Designing a minibinder against SdhE

The binder covers a largely helical surface of SdhE, an FAD assembly factor from Gammaproteobacteria. This surface spans a basic helix bearing a tryptophan, an arginine-rich loop and a neighbouring acidic patch. The 94-residue minibinder meets it with its first two helices.

Target sequence: MSDIGAIELKRLRWRCRRGMRELDQLMERFLDRAFAAASDEDRALFLKVLDTEDDILWRWCMGRERPEDPALAGFVDRLLSLPP

Starting binder: PPPTLAQELLEDFRDFRERKRRRRPEIRRNLMLFRSAARQFHYFLLSFHEIAPDNEEAQAVADRLAAMADGDVDGLLRAMDDFLAVLRDYVRDN

The two are predicted to dock like this:
Amino acid sequence: MSDIGAIELKRLRWRCRRGMRELDQLMERFLDRAFAAASDEDRALFLKVLDTEDDILWRWCMGRERPEDPALAGFVDRLLSLPP
Amino acid sequence: PPPTLAQELLEDFRDFRERKRRRRPEIRRNLMLFRSAARQFHYFLLSFHEIAPDNEEAQAVADRLAAMADGDVDGLLRAMDDFLAVLRDYVRDN
């Protein structure tokens, strides 16, 4: 598998930074630990999470709301299960 | 040739600024969204500082952001416009 380029990684990290400490930690944890080995499907789901508005994403991660798309809901569950 | 880091930062910040502009009413109603937007903007300023640490115009924008009153959404958006101009000038000249 091709390695992610340095600029592409920096751009993903910029997109991970939502200005909410708990979200920033969660997004960067997936990027640092899981993204490189993730399936194409999980990478695409992560990119959809990164494209989600901050208040909606916060509600998903705090358990107040679930995504309507079952694949995205399952991904959010897996994202939340990553250990600190 | 591939884009430089400064060109990519400009593109990403332009998109960020447009998203916040579209959500001005929501940000005005929700101080958590205002503070989040301000922190995201601060991250972009820090990223540019790594590229161009001597840029005084960017530092002036950072100082304005640090002094900005909570909930001043129009001031936040004006500061973002000023930073866009700094980024455009930097990319043009470098």

All structures and changes in binding described here are computed, not measured in a laboratory. Each variant is built on the best design so far, called the incumbent, and compared with it.

1. What is your verdict on S36N: a help, a hindrance, or neither for binding? Prediction: a major hindrance. On binder helix 2, S36 hydrogen-bonds to the backbone of target R18 and rests against target M20. With asparagine there, the binder cannot be placed reliably on the target. The amide may fit poorly where the small hydroxyl meets the loop, but there are no dependable new contacts to confirm this.

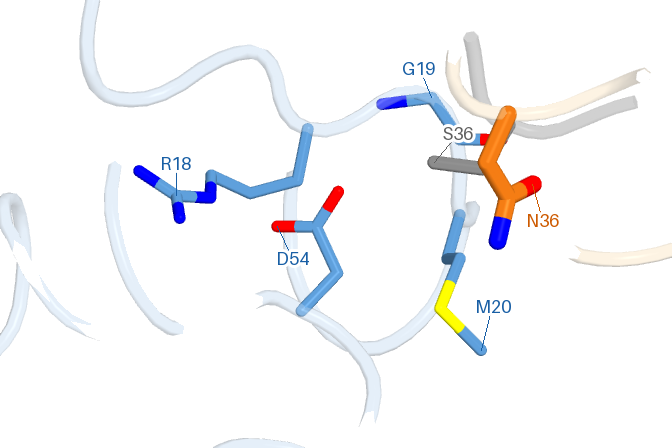
S36N beside target R18, G19, M20 and D54, with the old side chain in gray, the new one in orange and target residues in blue. In every panel, a dashed line is a polar contact in that particular model; a bond that most other predictions lack is treated as absent in the text.

2. Is R39Y a good idea or a bad idea for binding? Prediction: a bad idea; modelled binding drops. Binder R39, on helix 2, lies against target G19, and the tyrosine variant has no trustworthy bound arrangement. Glycine leaves the loop's backbone exposed, and a flexible arginine may follow that surface better than a rigid ring.

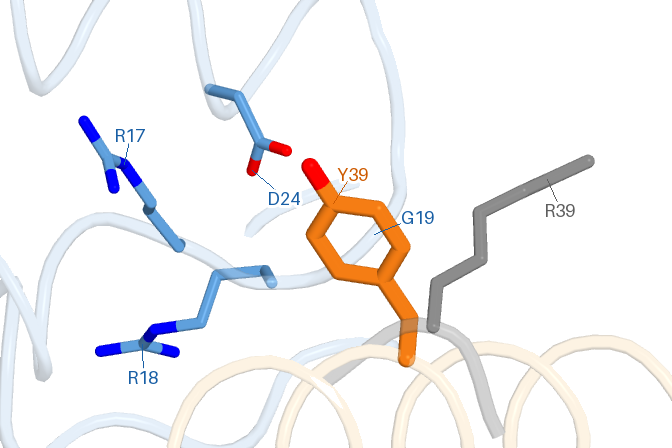
R39Y with target R17, R18, G19 and D24.

3. Does E8Y compromise binding? Prediction: it doesn't; it strengthens it greatly. On helix 1, binder E8 touches target I7 and R11 and forms a salt bridge with the latter. Tyrosine gives up the bridge but keeps the same neighbours. Its ring probably covers the isoleucine and the arginine's hydrocarbon stem well enough to outweigh the lost charge pair. E8Y is carried forward in the new incumbent.

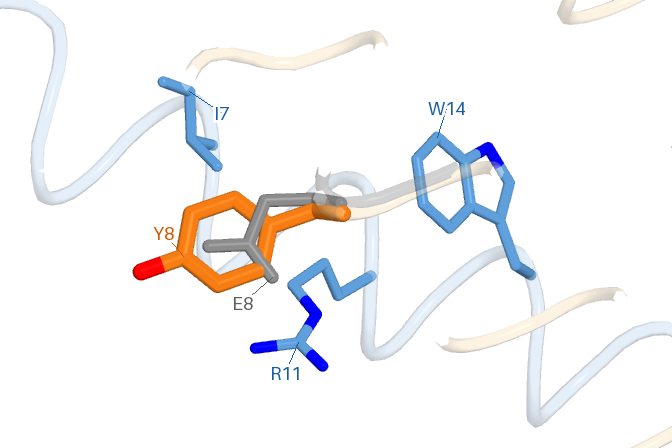
E8Y with target I7, R11 and W14.

4. Does Q40V tighten or loosen the modelled complex? Prediction: it loosens it. From helix 2, binder Q40 hydrogen-bonds to the backbone of target R18 and to target D54, linking the loop and the acidic patch. Valine still touches R18, but its side chain cannot hydrogen-bond, which probably explains the decline. Binder L33 also loses contact with target D55.

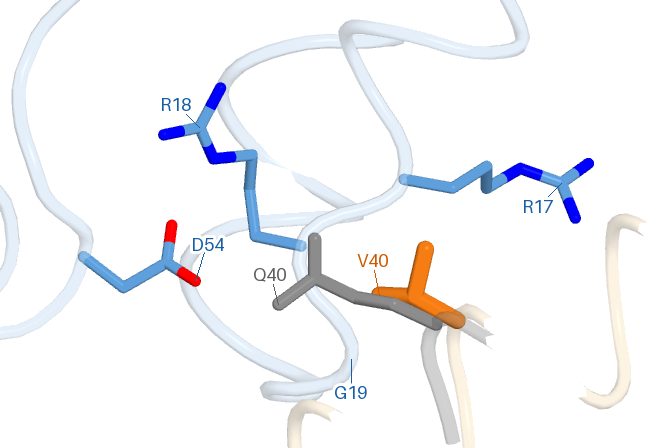
Q40V with target R17, R18, G19 and D54.

5. Is the variant combining L5Y and Q40Y a stronger or weaker binder than the incumbent? Prediction: much weaker. Binder L5, early in helix 1, nestles among target I7, K10 and W14, while binder Q40 bonds to target R18 and D54. With the two tyrosines, no reliable complex emerges. Either ring could be too bulky for its site, and their effects cannot be separated.

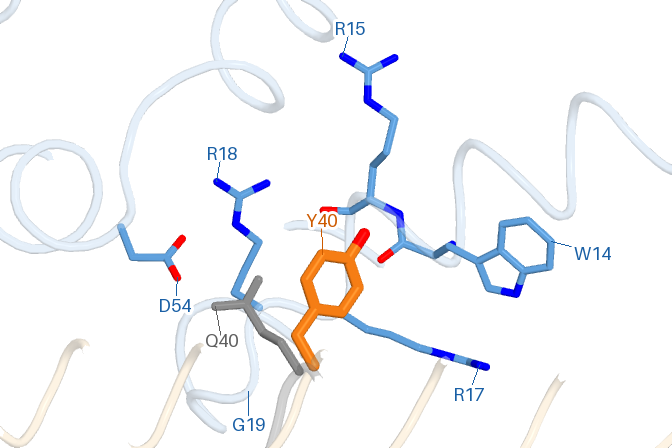
Q40Y with target W14, R15, R17, R18, G19 and D54.

6. What does Y43Q do to affinity for the target? Prediction: it leaves it about the same. Binder Y43, on helix 2, leans on target R17 and hydrogen-bonds to target D24; glutamine keeps only the R17 contact. Among other adjustments, binder R19 gains a salt bridge to target E53, and binder K20 switches from target D54 to E53. The D24 bond may be dispensable, or these gains may offset its loss. The incumbent stays.

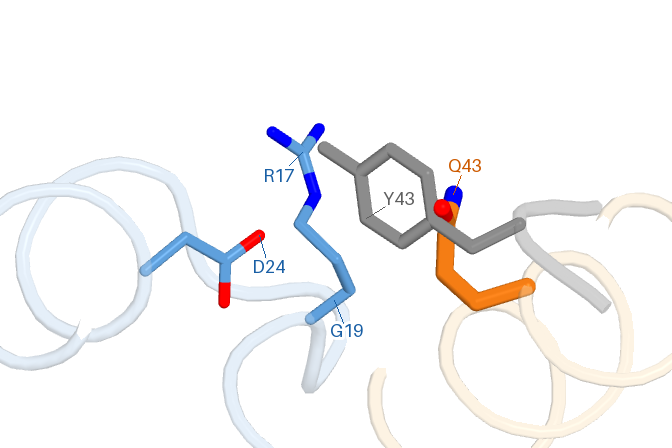
Y43Q with target R17, G19 and D24.

7. Taken together, are R23K and Y43I a help, a hindrance, or neither? Prediction: a severe hindrance to binding. On helix 1, binder R23 forms salt bridges with target E53 and D55, whereas lysine only grazes E53. Binder I43 stays against target R17 but cannot bond to target D24. Binder K20 also loses its bridge to target D54, although binder E50 gains one to target K10. Lysine may lack the reach of arginine's broad charged tip, but neither change is tested alone.

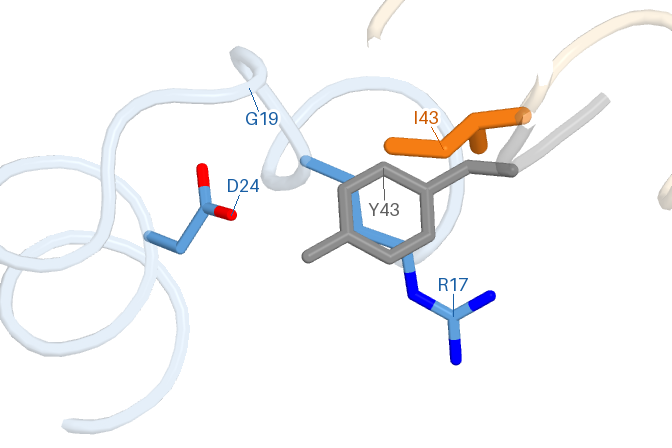
Y43I with target R17, G19 and D24.

8. How about K20N: good idea or bad idea? Prediction: bad idea; computed binding drops sharply. Binder K20, on helix 1, pairs with target D54, while the shorter, neutral asparagine finds no lasting partner. Other contacts go too: binder D12 with target W14, binder M32 with target M20, and binder Q40's bond to the target R18 backbone. This wider disturbance may matter as much as the missing charge.

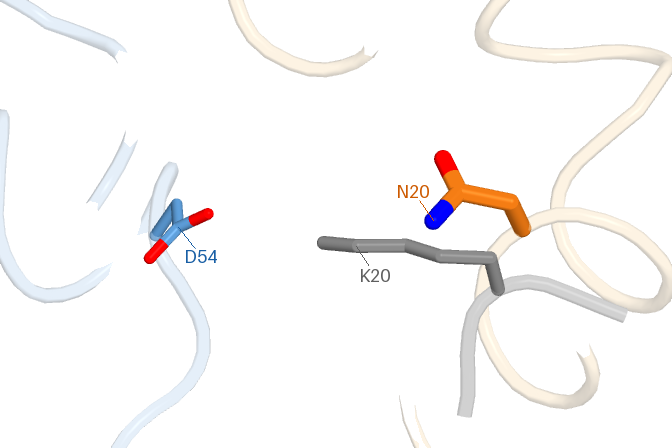
K20N with target D54.

9. Is binding compromised by R23W? Prediction: yes, it is. Tryptophan at binder position 23 still lies against target E53, but the arginine's salt bridges to target E53 and D55 disappear. Covering this acidic patch is apparently no substitute for complementing its charge.

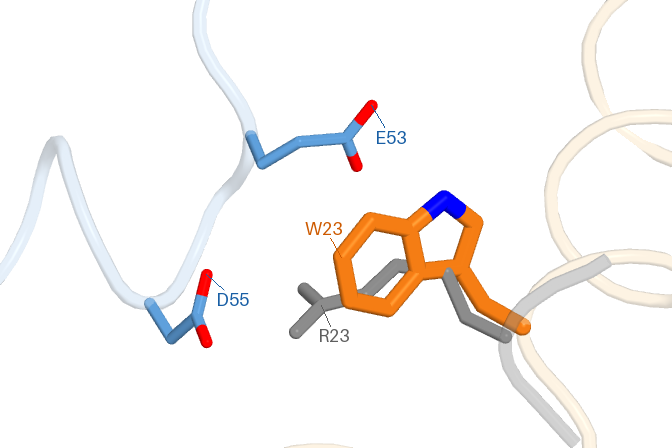
R23W with target E53 and D55.

10. In the model, does L33F tighten or loosen the complex? Prediction: it loosens the complex. Binder L33, on helix 2, sits against target D55. Phenylalanine keeps that contact and also reaches target M20, so the contacts alone do not explain the decline. Touching more of the target need not improve a design.

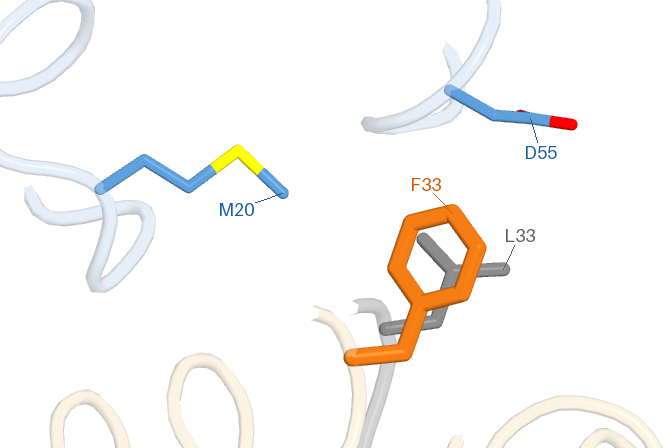
L33F with target M20 and D55.

11. Is the L33K variant a stronger or weaker binder than the incumbent? Prediction: weaker. Lysine replaces leucine's packing against target D55 with a salt bridge. However, binder D12 moves from target W14 toward R11, binder M32 leaves target M20, and binder Q40 loses its bond to the target R18 backbone. With phenylalanine also falling short, leucine's size and shape seem to suit this site.

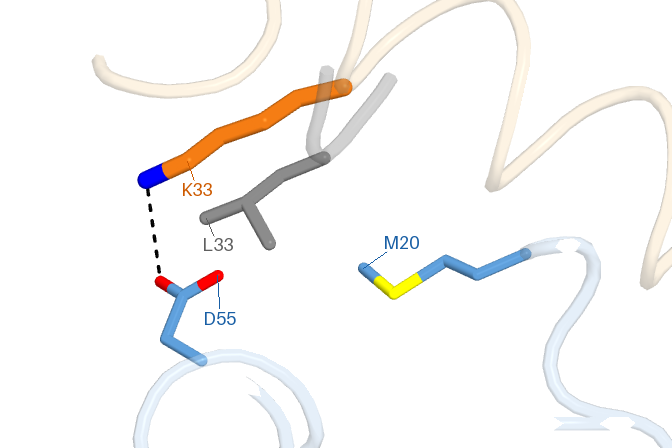
L33K with target M20 and D55.

12. What do S36M and Y43N together do to affinity? Prediction: they raise it. Binder M36 gives up serine's bond to the target R18 backbone and stretches across target M20, D54 and D55. Binder N43 stays against target R17 and trades the bond to target D24 for one to the R17 backbone. The binder shifts: its Y8 reaches target E8 and its R19 pairs with target E53, while some contacts lapse, including its K20 bridge to target D54. Flexible, nonpolar methionine may fill space that asparagine at 36 cannot, though the credit belongs to the pair. Both changes join E8Y in the incumbent.

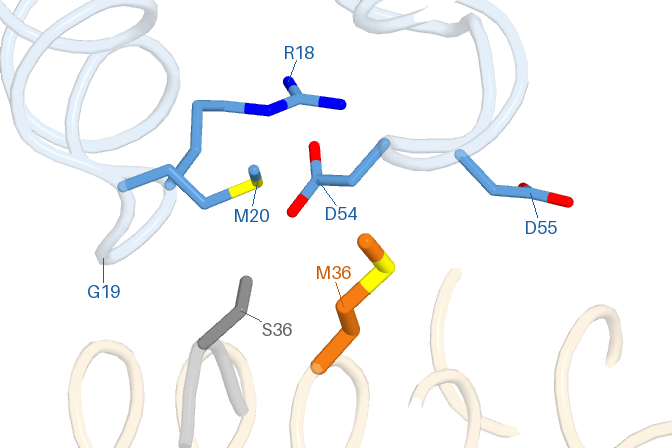
S36M with target R18, G19, M20, D54 and D55.

13. Would you call R23D a help, a hindrance, or neither for binding? Prediction: a large hindrance. Aspartate removes the binder's salt bridges from this position to target E53 and D55, and puts a negative charge near E53. Binder R19 loses its own bridge there, and binder Y8 parts from target E8. New bridges from binder K20 and R22 apparently cannot make up for these losses and the likely repulsion.

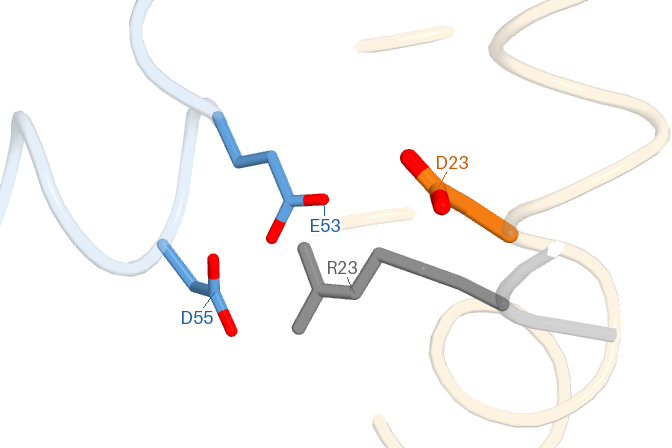
R23D with target E53 and D55.

14. And D12W: good idea or bad idea for binding? Prediction: bad idea; expected affinity falls steeply. On helix 1, binder D12 forms a salt bridge with target R11 and touches target R15. Tryptophan lies against target W14 and R15 but forfeits the bridge. Binder Y8 also moves from target I7 and E8 toward W14 and R15, suggesting that the large ring disrupts a useful neighbour as well as removing a complementary charge.

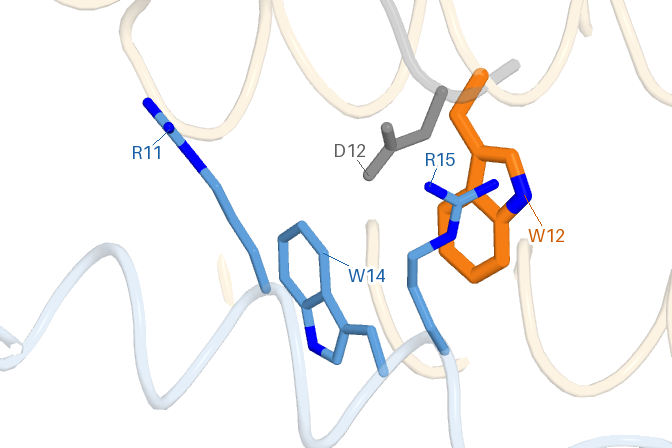
D12W with target R11, W14 and R15.

15. Does E50Q compromise binding? Prediction: no, binding is essentially intact. In the incumbent, binder E50 on helix 2 bridges to target K10 and R17, and both touches and hydrogen-bonds to target W14. Glutamine holds none of these contacts steadily. They may contribute little overall, or new bonds from binder R19 to target D51 may compensate; the contacts do not settle which. The change is not kept.

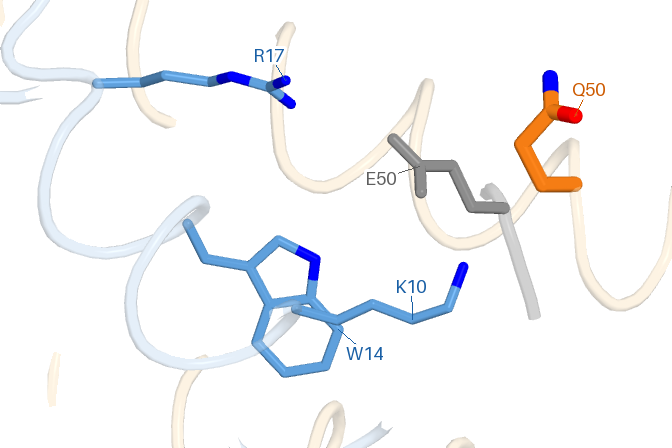
E50Q with target K10, W14 and R17.

16. Does Q40H tighten or loosen the computed complex? Prediction: it tightens it greatly. In the shifted incumbent, binder Q40 only brushes target R18 and D54. Histidine settles against both and hydrogen-bonds to D54, while its backbone bonds to that of R18. Binder R19 also gains bonds to target D51, although binder D15 comes close to that like charge. A compact polar ring seems to restore the link between loop and acidic patch, which valine cannot make and tyrosine may be too large for. Q40H is carried forward.

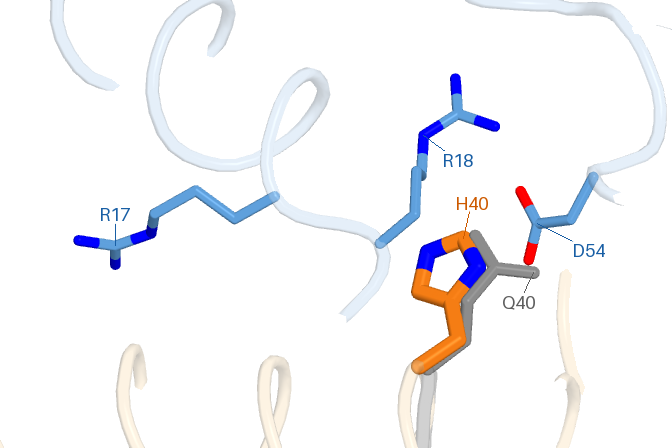
Q40H with target R17, R18 and D54.

17. Is the K20H variant a stronger or weaker binder than the incumbent? Prediction: neither, about on par with it. Binder K20 now pairs with target E53, and histidine makes no persistent contact. Why this is tolerated when K20N is not is uncertain, but the setting differs: binder R19 now joins R23 in engaging target E53, perhaps making the lysine redundant. The incumbent keeps K20.

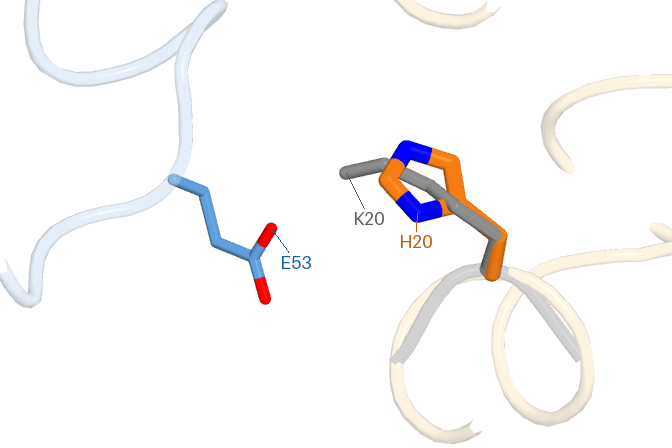
K20H with target E53.

The best design overall carries E8Y, S36M, Q40H and Y43N. Its interface is modelled with confidence, and it is predicted to bind far better than the start.

Final binder: PPPTLAQYLLEDFRDFRERKRRRRPEIRRNLMLFRMAARHFHNFLLSFHEIAPDNEEAQAVADRLAAMADGDVDGLLRAMDDFLAVLRDYVRDN

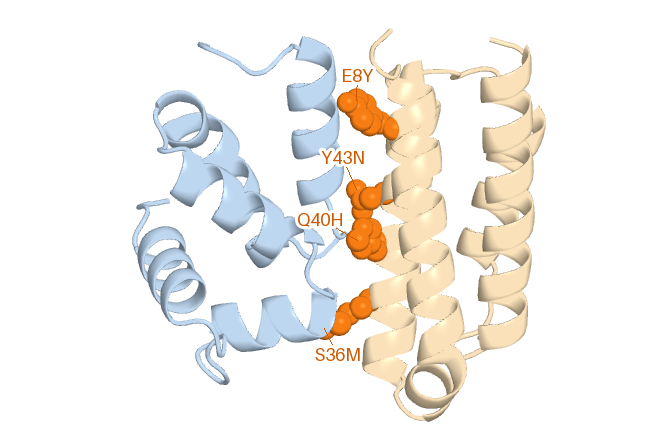
The whole final complex, with the target in pale blue, the binder in pale orange and the side chains that differ from the start as orange spheres.

Along the target's basic helix, the predictions favor nonpolar cover with an acidic neighbour. Binder Y8 lies over target I7 and R11, binder L5 and L9 meet target W14, and binder D12 pairs with target R11. A bulky tryptophan at binder position 12 is best avoided.

At the target's loop, they favor a compact, hydrogen-bonding histidine at binder position 40, arginine at 39, and methionine at 36 together with asparagine at 43. Valine at 40, tyrosine at 39 and asparagine at 36 are disfavored, as are tyrosines at 5 and 40 in combination.

At the acidic patch, they favor arginine at binder position 23, reaching target E53 and D55, over an aromatic or especially an acidic residue. They also prefer leucine at binder position 33 to phenylalanine or lysine. Not every salt bridge is needed: binder position 50 tolerates glutamine, and the value of lysine at 20 appears to depend on the contacts around it.